# A nanobody against a ricin B lectin domain

The site on this ricin B lectin domain-containing protein from Streptosporangiales posed a problem of mixed chemistry. Hydrophobic side chains lay among acidic and basic ones, mostly on loops with exposed backbone. A binder had to cover the nonpolar surface while finding partners for the polar groups it buried.

Target sequence: MRLCTTLRTTARAAASCAVTAIALTALSAPSAVADTGPPHGGGHGGGHDGGHDGGIVEIQTHADKCFDVAGISAEDRAPIIQFGCDEEVHQRFKIRRLPDGSVAIQTFSGKCLDILHGSPDDGAPLVQFRCHLNPNQRFRFAPASRGRVEIRTLAGKCLDVRGGSLDDGTPIVQFRCHGGANQRFHLASEPWSGM

Starting nanobody (VHH): EVQLVESGGGVVQPGGSLRLSCAASGSISIFNQGAWYRQAPGKQRELVALIRSSGGTYSADSVKGRFTISRVNAKDTVYLQMNSLRPEDTALYYCYMARVTGFDVDAYWGQGTLVTVSS

Residues are numbered sequentially along each chain, rather than by an antibody scheme. All structures and binding effects described here were inferred by computation, and none was observed experimentally.

In the starting model, the nanobody's CDR1 and CDR3 loops gathered around target Ile72, CDR2 covered target Phe83, and framework residues added peripheral polar contacts. Each mutant was made from, and compared with, the best design so far, called the incumbent. Substitutions always refer to the nanobody.

## 1. Arg52Ile + Gly102Ile + Phe103Ala

This mutant was predicted to destabilize the complex greatly. In CDR2, Arg52 had formed a salt bridge with target Asp68 while lying against Ile72 and Phe83. In CDR3, Gly102 had grazed target Val89, and Phe103 had contacted Cys17, Val89 and Trp192. No reliable binding geometry emerged, so the lost charge, the lost ring and the bulkier loop all remained possible causes.

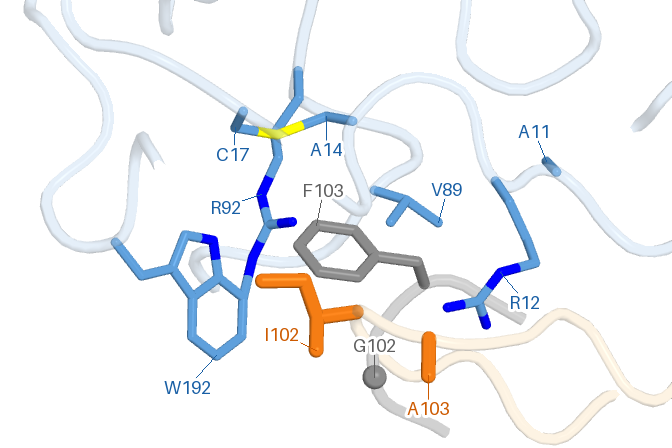
Phe103Ala and Gly102Ile are overlaid on the earlier pose near target Cys17, Val89 and Trp192, with old side chains gray, new ones orange and target residues blue. In every panel, a dashed line is a polar contact in that particular model; the text follows the consensus of the predictions, so the two can differ.

## 2. Gln33Ser + Gly102Phe + Phe103Ile

A large predicted loss followed. Gln33 in CDR1 had hydrogen-bonded to the backbone of target Gly71 and rested against Gly71 and Ile72. Serine may have been too short to do the same, and replacing Gly102 may again have restricted CDR3. The mutant could not be placed with confidence, leaving both ideas untested.

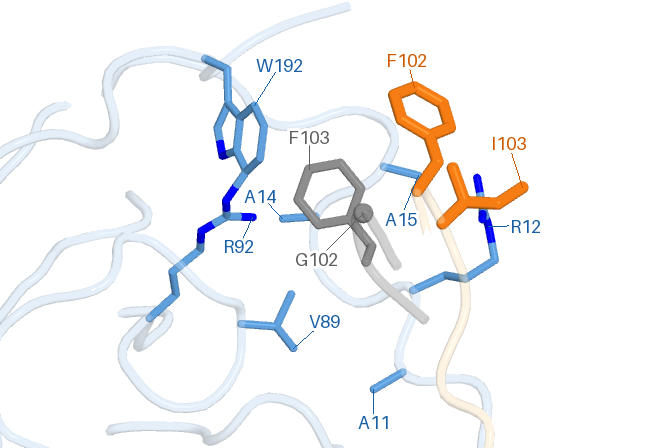
Phe103Ile and Gly102Phe are overlaid on the earlier pose near target Val89, Arg92 and Trp192.

## 3. Gln33Asn + Gly34Val + Thr101Val

Predicted binding was reduced. Asn33 still touched target Gly71 and Ile72 but lacked the backbone hydrogen bond, and neither new valine made a lasting contact. Nanobody Ala98 also lost touch with target Ile72. New contacts elsewhere, including a salt bridge from Arg52 to target Asp86, apparently did not compensate for the looser hold on this loop.

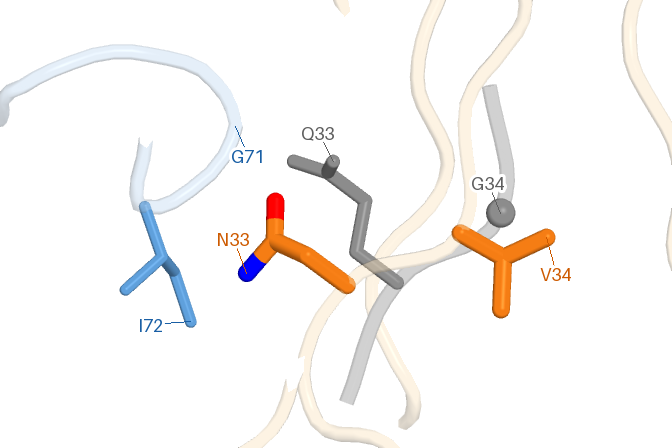
Gln33Asn and Gly34Val are shown with target Gly71 and Ile72.

## 4. Tyr96Asn + Asp106Asn

The mutant far outperformed the starting design in silico and became the incumbent. At the base of CDR3, Tyr96 had hydrogen-bonded to the backbone of target Ile72, whereas Asn96 had no persistent partner. Asn106 lay against target Arg8, where aspartate had formed a salt bridge. The pose shifted. These lost interactions did not explain the gain, although removing the bulky tyrosine may have let the nanobody settle more favorably.

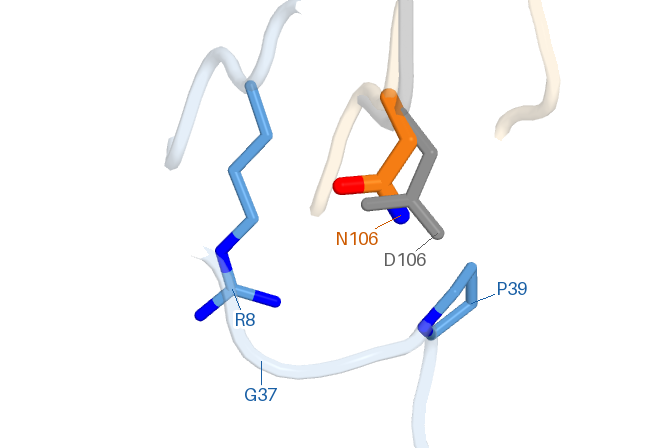
Asp106Asn is shown near target Arg8, Gly37 and Pro39, with the old binder overlaid on the new pose.

## 5. Arg52Tyr + Thr57Asn + Tyr58Trp

These CDR2 substitutions were predicted to be strongly destabilizing. Tyrosine could not reproduce the salt bridge between Arg52 and target Asp68. Thr57 had made only glancing contacts, but Tyr58 had rested on target Ile81 and Gly169, where tryptophan might have been too large. Without a dependable model of the complex, the effects could not be separated.

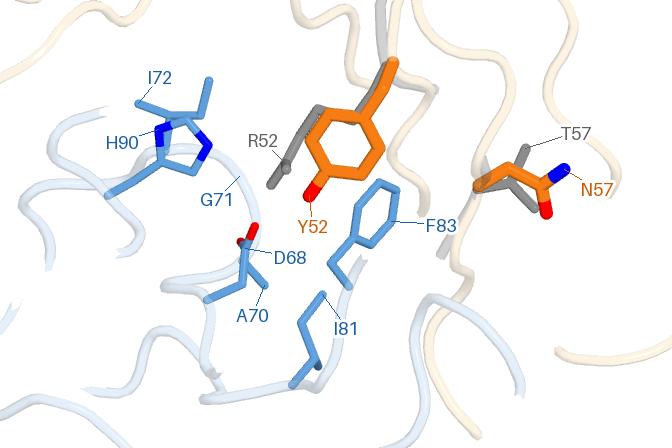
Arg52Tyr and Thr57Asn are overlaid on the earlier pose near target Asp68, Ile81 and Phe83.

## 6. Gln33Tyr + Val105Ile + Ala107Ser

Predicted binding fell sharply. In the incumbent, Val105 had contacted target Leu7, Ile72 and Phe108, and the backbones of Val105 and Ala107 had hydrogen-bonded to the target's N-terminal stretch. The mutant's placement was uncertain. Extra bulk at positions 33 and 105, both beside target Ile72, could have crowded the interface.

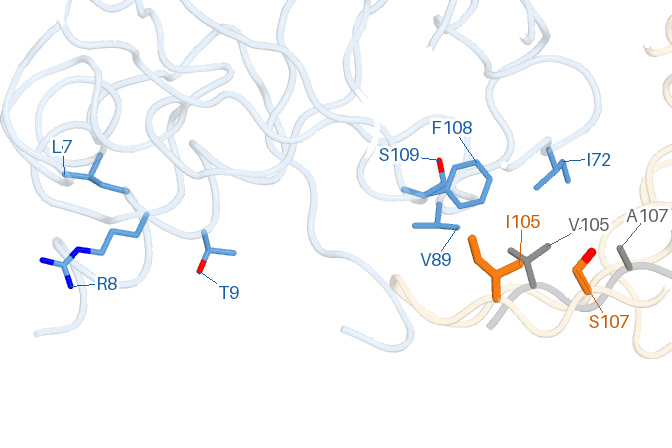
Val105Ile and Ala107Ser are shown near target Leu7, Arg8, Ile72 and Phe108.

## 7. Leu50Met + Asp104Asn + Asn106Asp

This combination was predicted to stabilize the complex, and it became the incumbent, retaining Asn96 and restoring the original Asp106. Met50 in CDR2 covered target Ala70 and Phe83, as leucine had, while positions 104 and 106 had no stable contacts. In the shifted pose, nanobody Gln33 gained a hydrogen bond to the backbone of target Ile72, Leu47 reached Gly71, and Arg52 met Ile72. Flexible, unbranched methionine may have allowed this closer fit, but its contribution was not isolated.

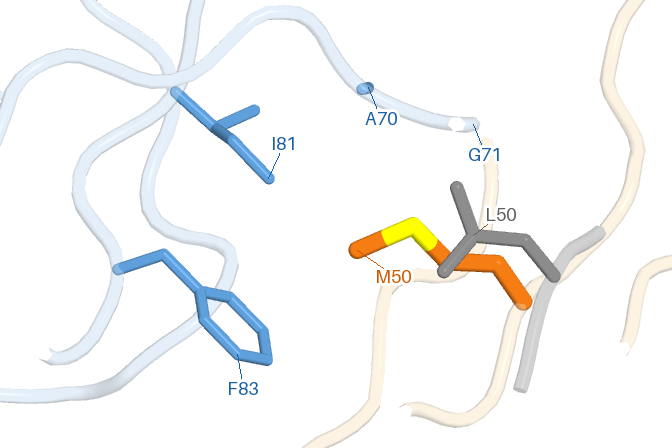
Leu50Met is shown with target Ala70, Gly71, Ile81 and Phe83.

## 8. Arg52Lys + Phe103Trp + Asn104Asp

The result was a large predicted loss. Lys52 kept the salt bridge to target Asp68 and the incumbent's hydrogen bond to His90, and even added a bridge to Asp86, but it no longer touched Ile72. Trp103 kept target Val89 and traded Met195 for Arg92, while Asp104 found no partner. Nanobody Met50 slid from target Ala70 to Gly71. Positive charge at position 52 was thus insufficient in this combination, perhaps because arginine's flat guanidinium group also mattered for fit.

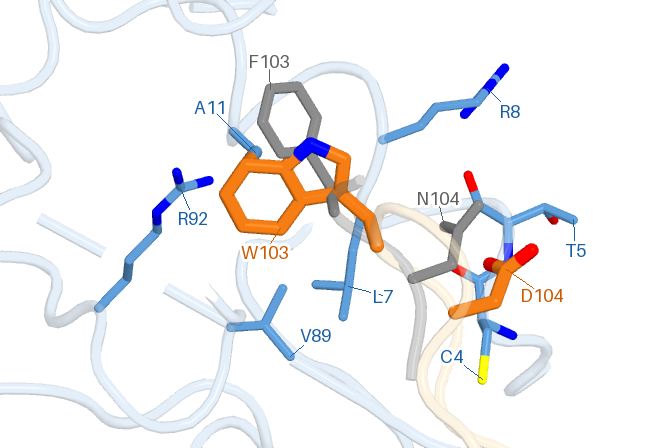
Phe103Trp and Asn104Asp are shown near target Arg8, Val89 and Arg92.

## 9. Asn32Asp + Arg52Tyr + Tyr108Phe

The mutant underperformed badly in silico. Asn32 in CDR1 had hydrogen-bonded to target Glu88, and aspartate lost this bond, plausibly through charge repulsion. Tyr52 made extensive contacts, including hydrogen bonds to target Asp68 and the Gly71 backbone, but could supply no salt bridge. Nanobody position 108 stayed out of contact. The pose moved, and Gln33 lost its bond to the target's Ile72 backbone.

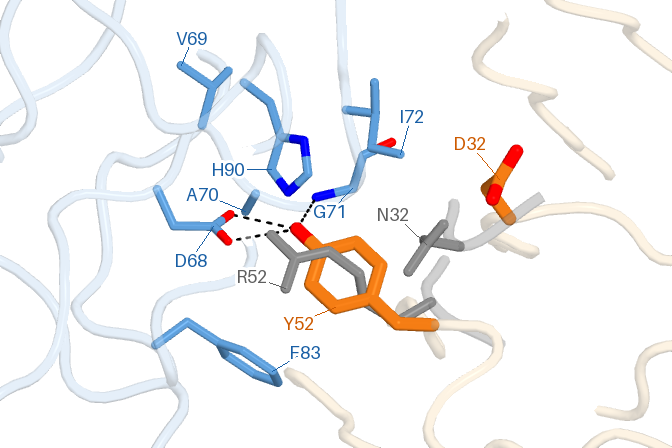
Arg52Tyr and Asn32Asp are shown near target Asp68, Gly71, Ile72 and Phe83.

## 10. Met50Gly + Arg52Ser + Asn96Ser

Severe destabilization was predicted. Met50 and Arg52 had jointly covered target Phe83, whereas Asn96 had only brushed Gly71. No credible pose was found. Shortening both CDR2 side chains probably uncovered the hydrophobic patch and left target Asp68 without its countercharge.

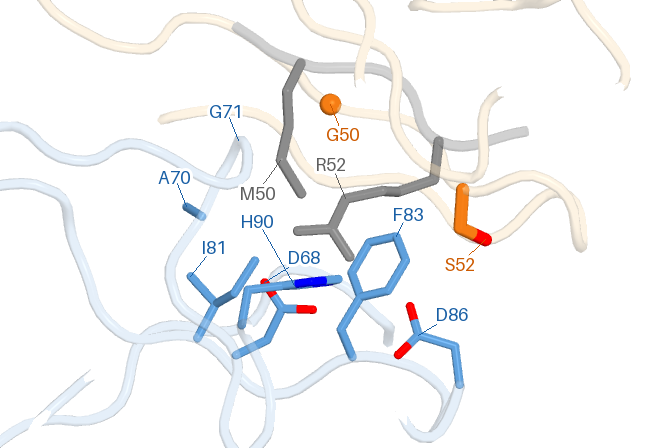
Arg52Ser and Met50Gly are shown near target Asp68, Ala70, Phe83 and His90.

## 11. Arg52His + Ala107Tyr

Predicted binding was greatly reduced. Of arginine's target partners, His52 retained only Phe83, giving up Asp68, Ile72 and His90. Tyr107 in CDR3, where alanine had been idle, contacted target Thr9, Ala11 and Ala74 and hydrogen-bonded to the Ile72 backbone. The pose shifted, and Gln33 lost its own bond to that backbone. The new CDR3 contacts either failed to offset the CDR2 losses or helped to displace the nanobody.

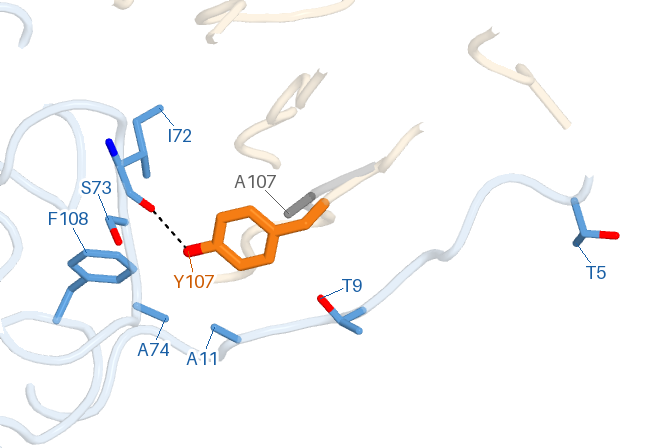
Ala107Tyr is shown with target Thr9, Ala11, Ile72 and Ala74.

## 12. Met50Leu + Asn96Tyr + Thr101Val

This mutant fell far behind the incumbent in silico. Leu50 touched the same target residues as methionine, and Val101 made no lasting contact. Tyr96 recovered its hydrogen bond to the target's Ile72 backbone, but Gln33 lost its bond there, and Tyr58 left target Pro79 as the pose changed. Together with mutant 4, this suggested that tyrosine at position 96 cost more in overall fit than its hydrogen bond repaid.

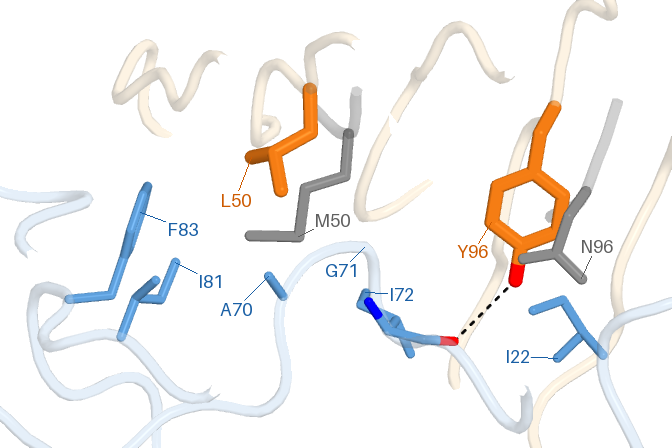
Met50Leu and Asn96Tyr are shown near target Ala70, Gly71, Ile72 and Phe83.

## 13. Gln33Tyr + Gly56Lys + Tyr58Phe

Here the predicted loss was large. Gln33 had bonded to the backbone of target Gly71 and Ile72, Gly56 had skimmed Phe83 and Asp168, and Tyr58 had lain against Pro79, Ile81 and Gly169. As in mutant 6, a design carrying Tyr33 had no well-defined placement. The ring may not have fitted beside the target loop, though the CDR2 changes could also have contributed.

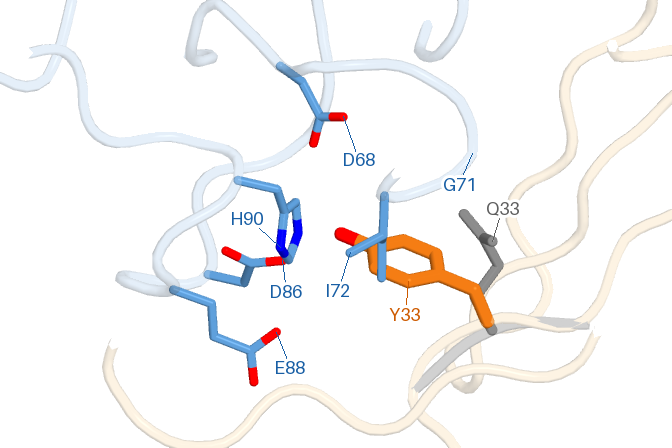
Gln33Tyr is overlaid on the earlier pose near target Gly71, Ile72 and Glu88.

## 14. Phe103Thr + Tyr108Phe

Predicted binding was essentially unchanged, and the incumbent stayed. Despite a shift in pose, Thr103 kept contact with target Val89, though not Met195. Nanobody position 108 had no steady partner before or after. An aromatic ring at position 103 therefore appeared dispensable in this background.

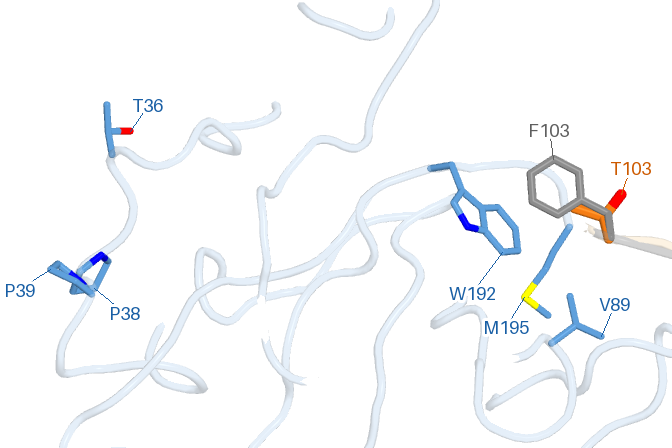
Phe103Thr is shown near target Val89, Trp192 and Met195.

## 15. Gln33Asp + Asn104Glu

This pair brought neither a clear predicted gain nor a loss and was not kept. Asp33 preserved glutamine's contacts and backbone hydrogen bonds with target Gly71 and Ile72, so a shorter side chain could serve here. Glu104 gained a salt bridge to target Arg12, while nanobody Asn32 lost its bond to Glu88 and Arg52 left Ile72. These changes may have balanced, or the new bridge may have been worth little.

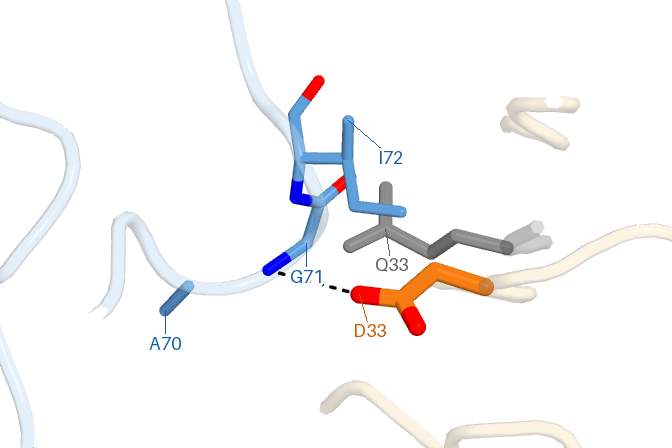
Gln33Asp is shown with target Ala70, Gly71 and Ile72.

## 16. Ser53Gly + Ala107Asp

The mutant performed about as well as the incumbent in silico and did not replace it. Position 53 in CDR2 had no lasting contact in either form. With a shift in pose, Asp107 touched target Ala11, nanobody Glu1 formed a salt bridge with target Arg8, and Leu47 left target Gly71. Added contacts with the target's N-terminal stretch again brought no net benefit.

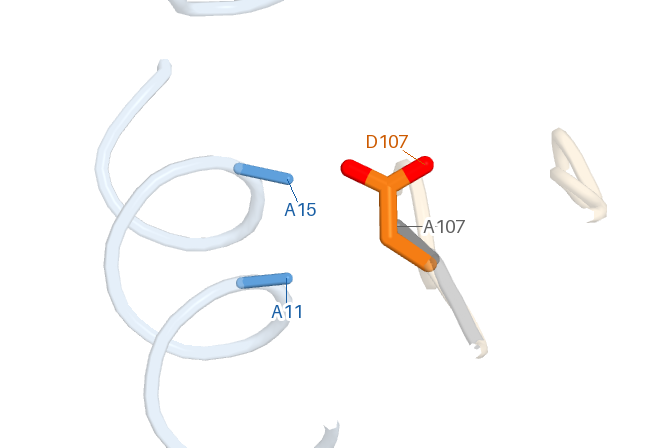
Ala107Asp is shown near target Ala11 and Ala15, with the old binder overlaid on the new pose.

## What the target wanted from a binder

The best design was mutant 7, which differed from the start by Leu50Met + Tyr96Asn + Asp104Asn. It had a confidently modelled interface and far better predicted binding.

Final sequence: EVQLVESGGGVVQPGGSLRLSCAASGSISIFNQGAWYRQAPGKQRELVAMIRSSGGTYSADSVKGRFTISRVNAKDTVYLQMNSLRPEDTALYYCNMARVTGFNVDAYWGQGTLVTVSS

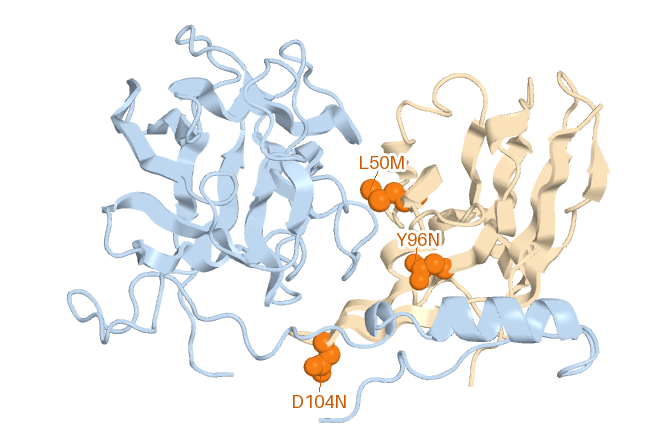
The final complex is shown with the target pale blue, the nanobody pale orange and the side chains that differ from the start as orange spheres.

The predictions favored a close fit around the target's Ala70–Ile72 loop and Phe83. At nanobody position 52 they favored arginine, which joined a salt bridge to target Asp68 with nonpolar contact and a hydrogen bond to His90. Every mutant that replaced it fared far worse, although each carried other substitutions. Position 33 suited a polar group able to bond to the loop's backbone, either glutamine or aspartate. The preferred combination also had flexible, hydrophobic methionine at 50 and compact asparagine at 96.

The nanobody's nonpolar support came from Leu47 against target Ala70 and Gly71, Tyr58 over Pro79 and Ile81, and Ala98, Val100 and Val105 around Ile72. At the rim, its Asn32, Gln44, Arg45 and Asp61 paired with target Glu88, Arg77, Glu75 and Arg162, respectively. Of these rim residues, only Asn32 was varied.

Positions 53, 103, 104, 107 and 108 each tolerated at least one substitution. The predictions argued against tyrosine at 33 or 96 and against shortening the side chains that covered target Phe83. They also gave little reason to add contacts for their own sake, since new salt bridges at the periphery left predicted binding about where it was.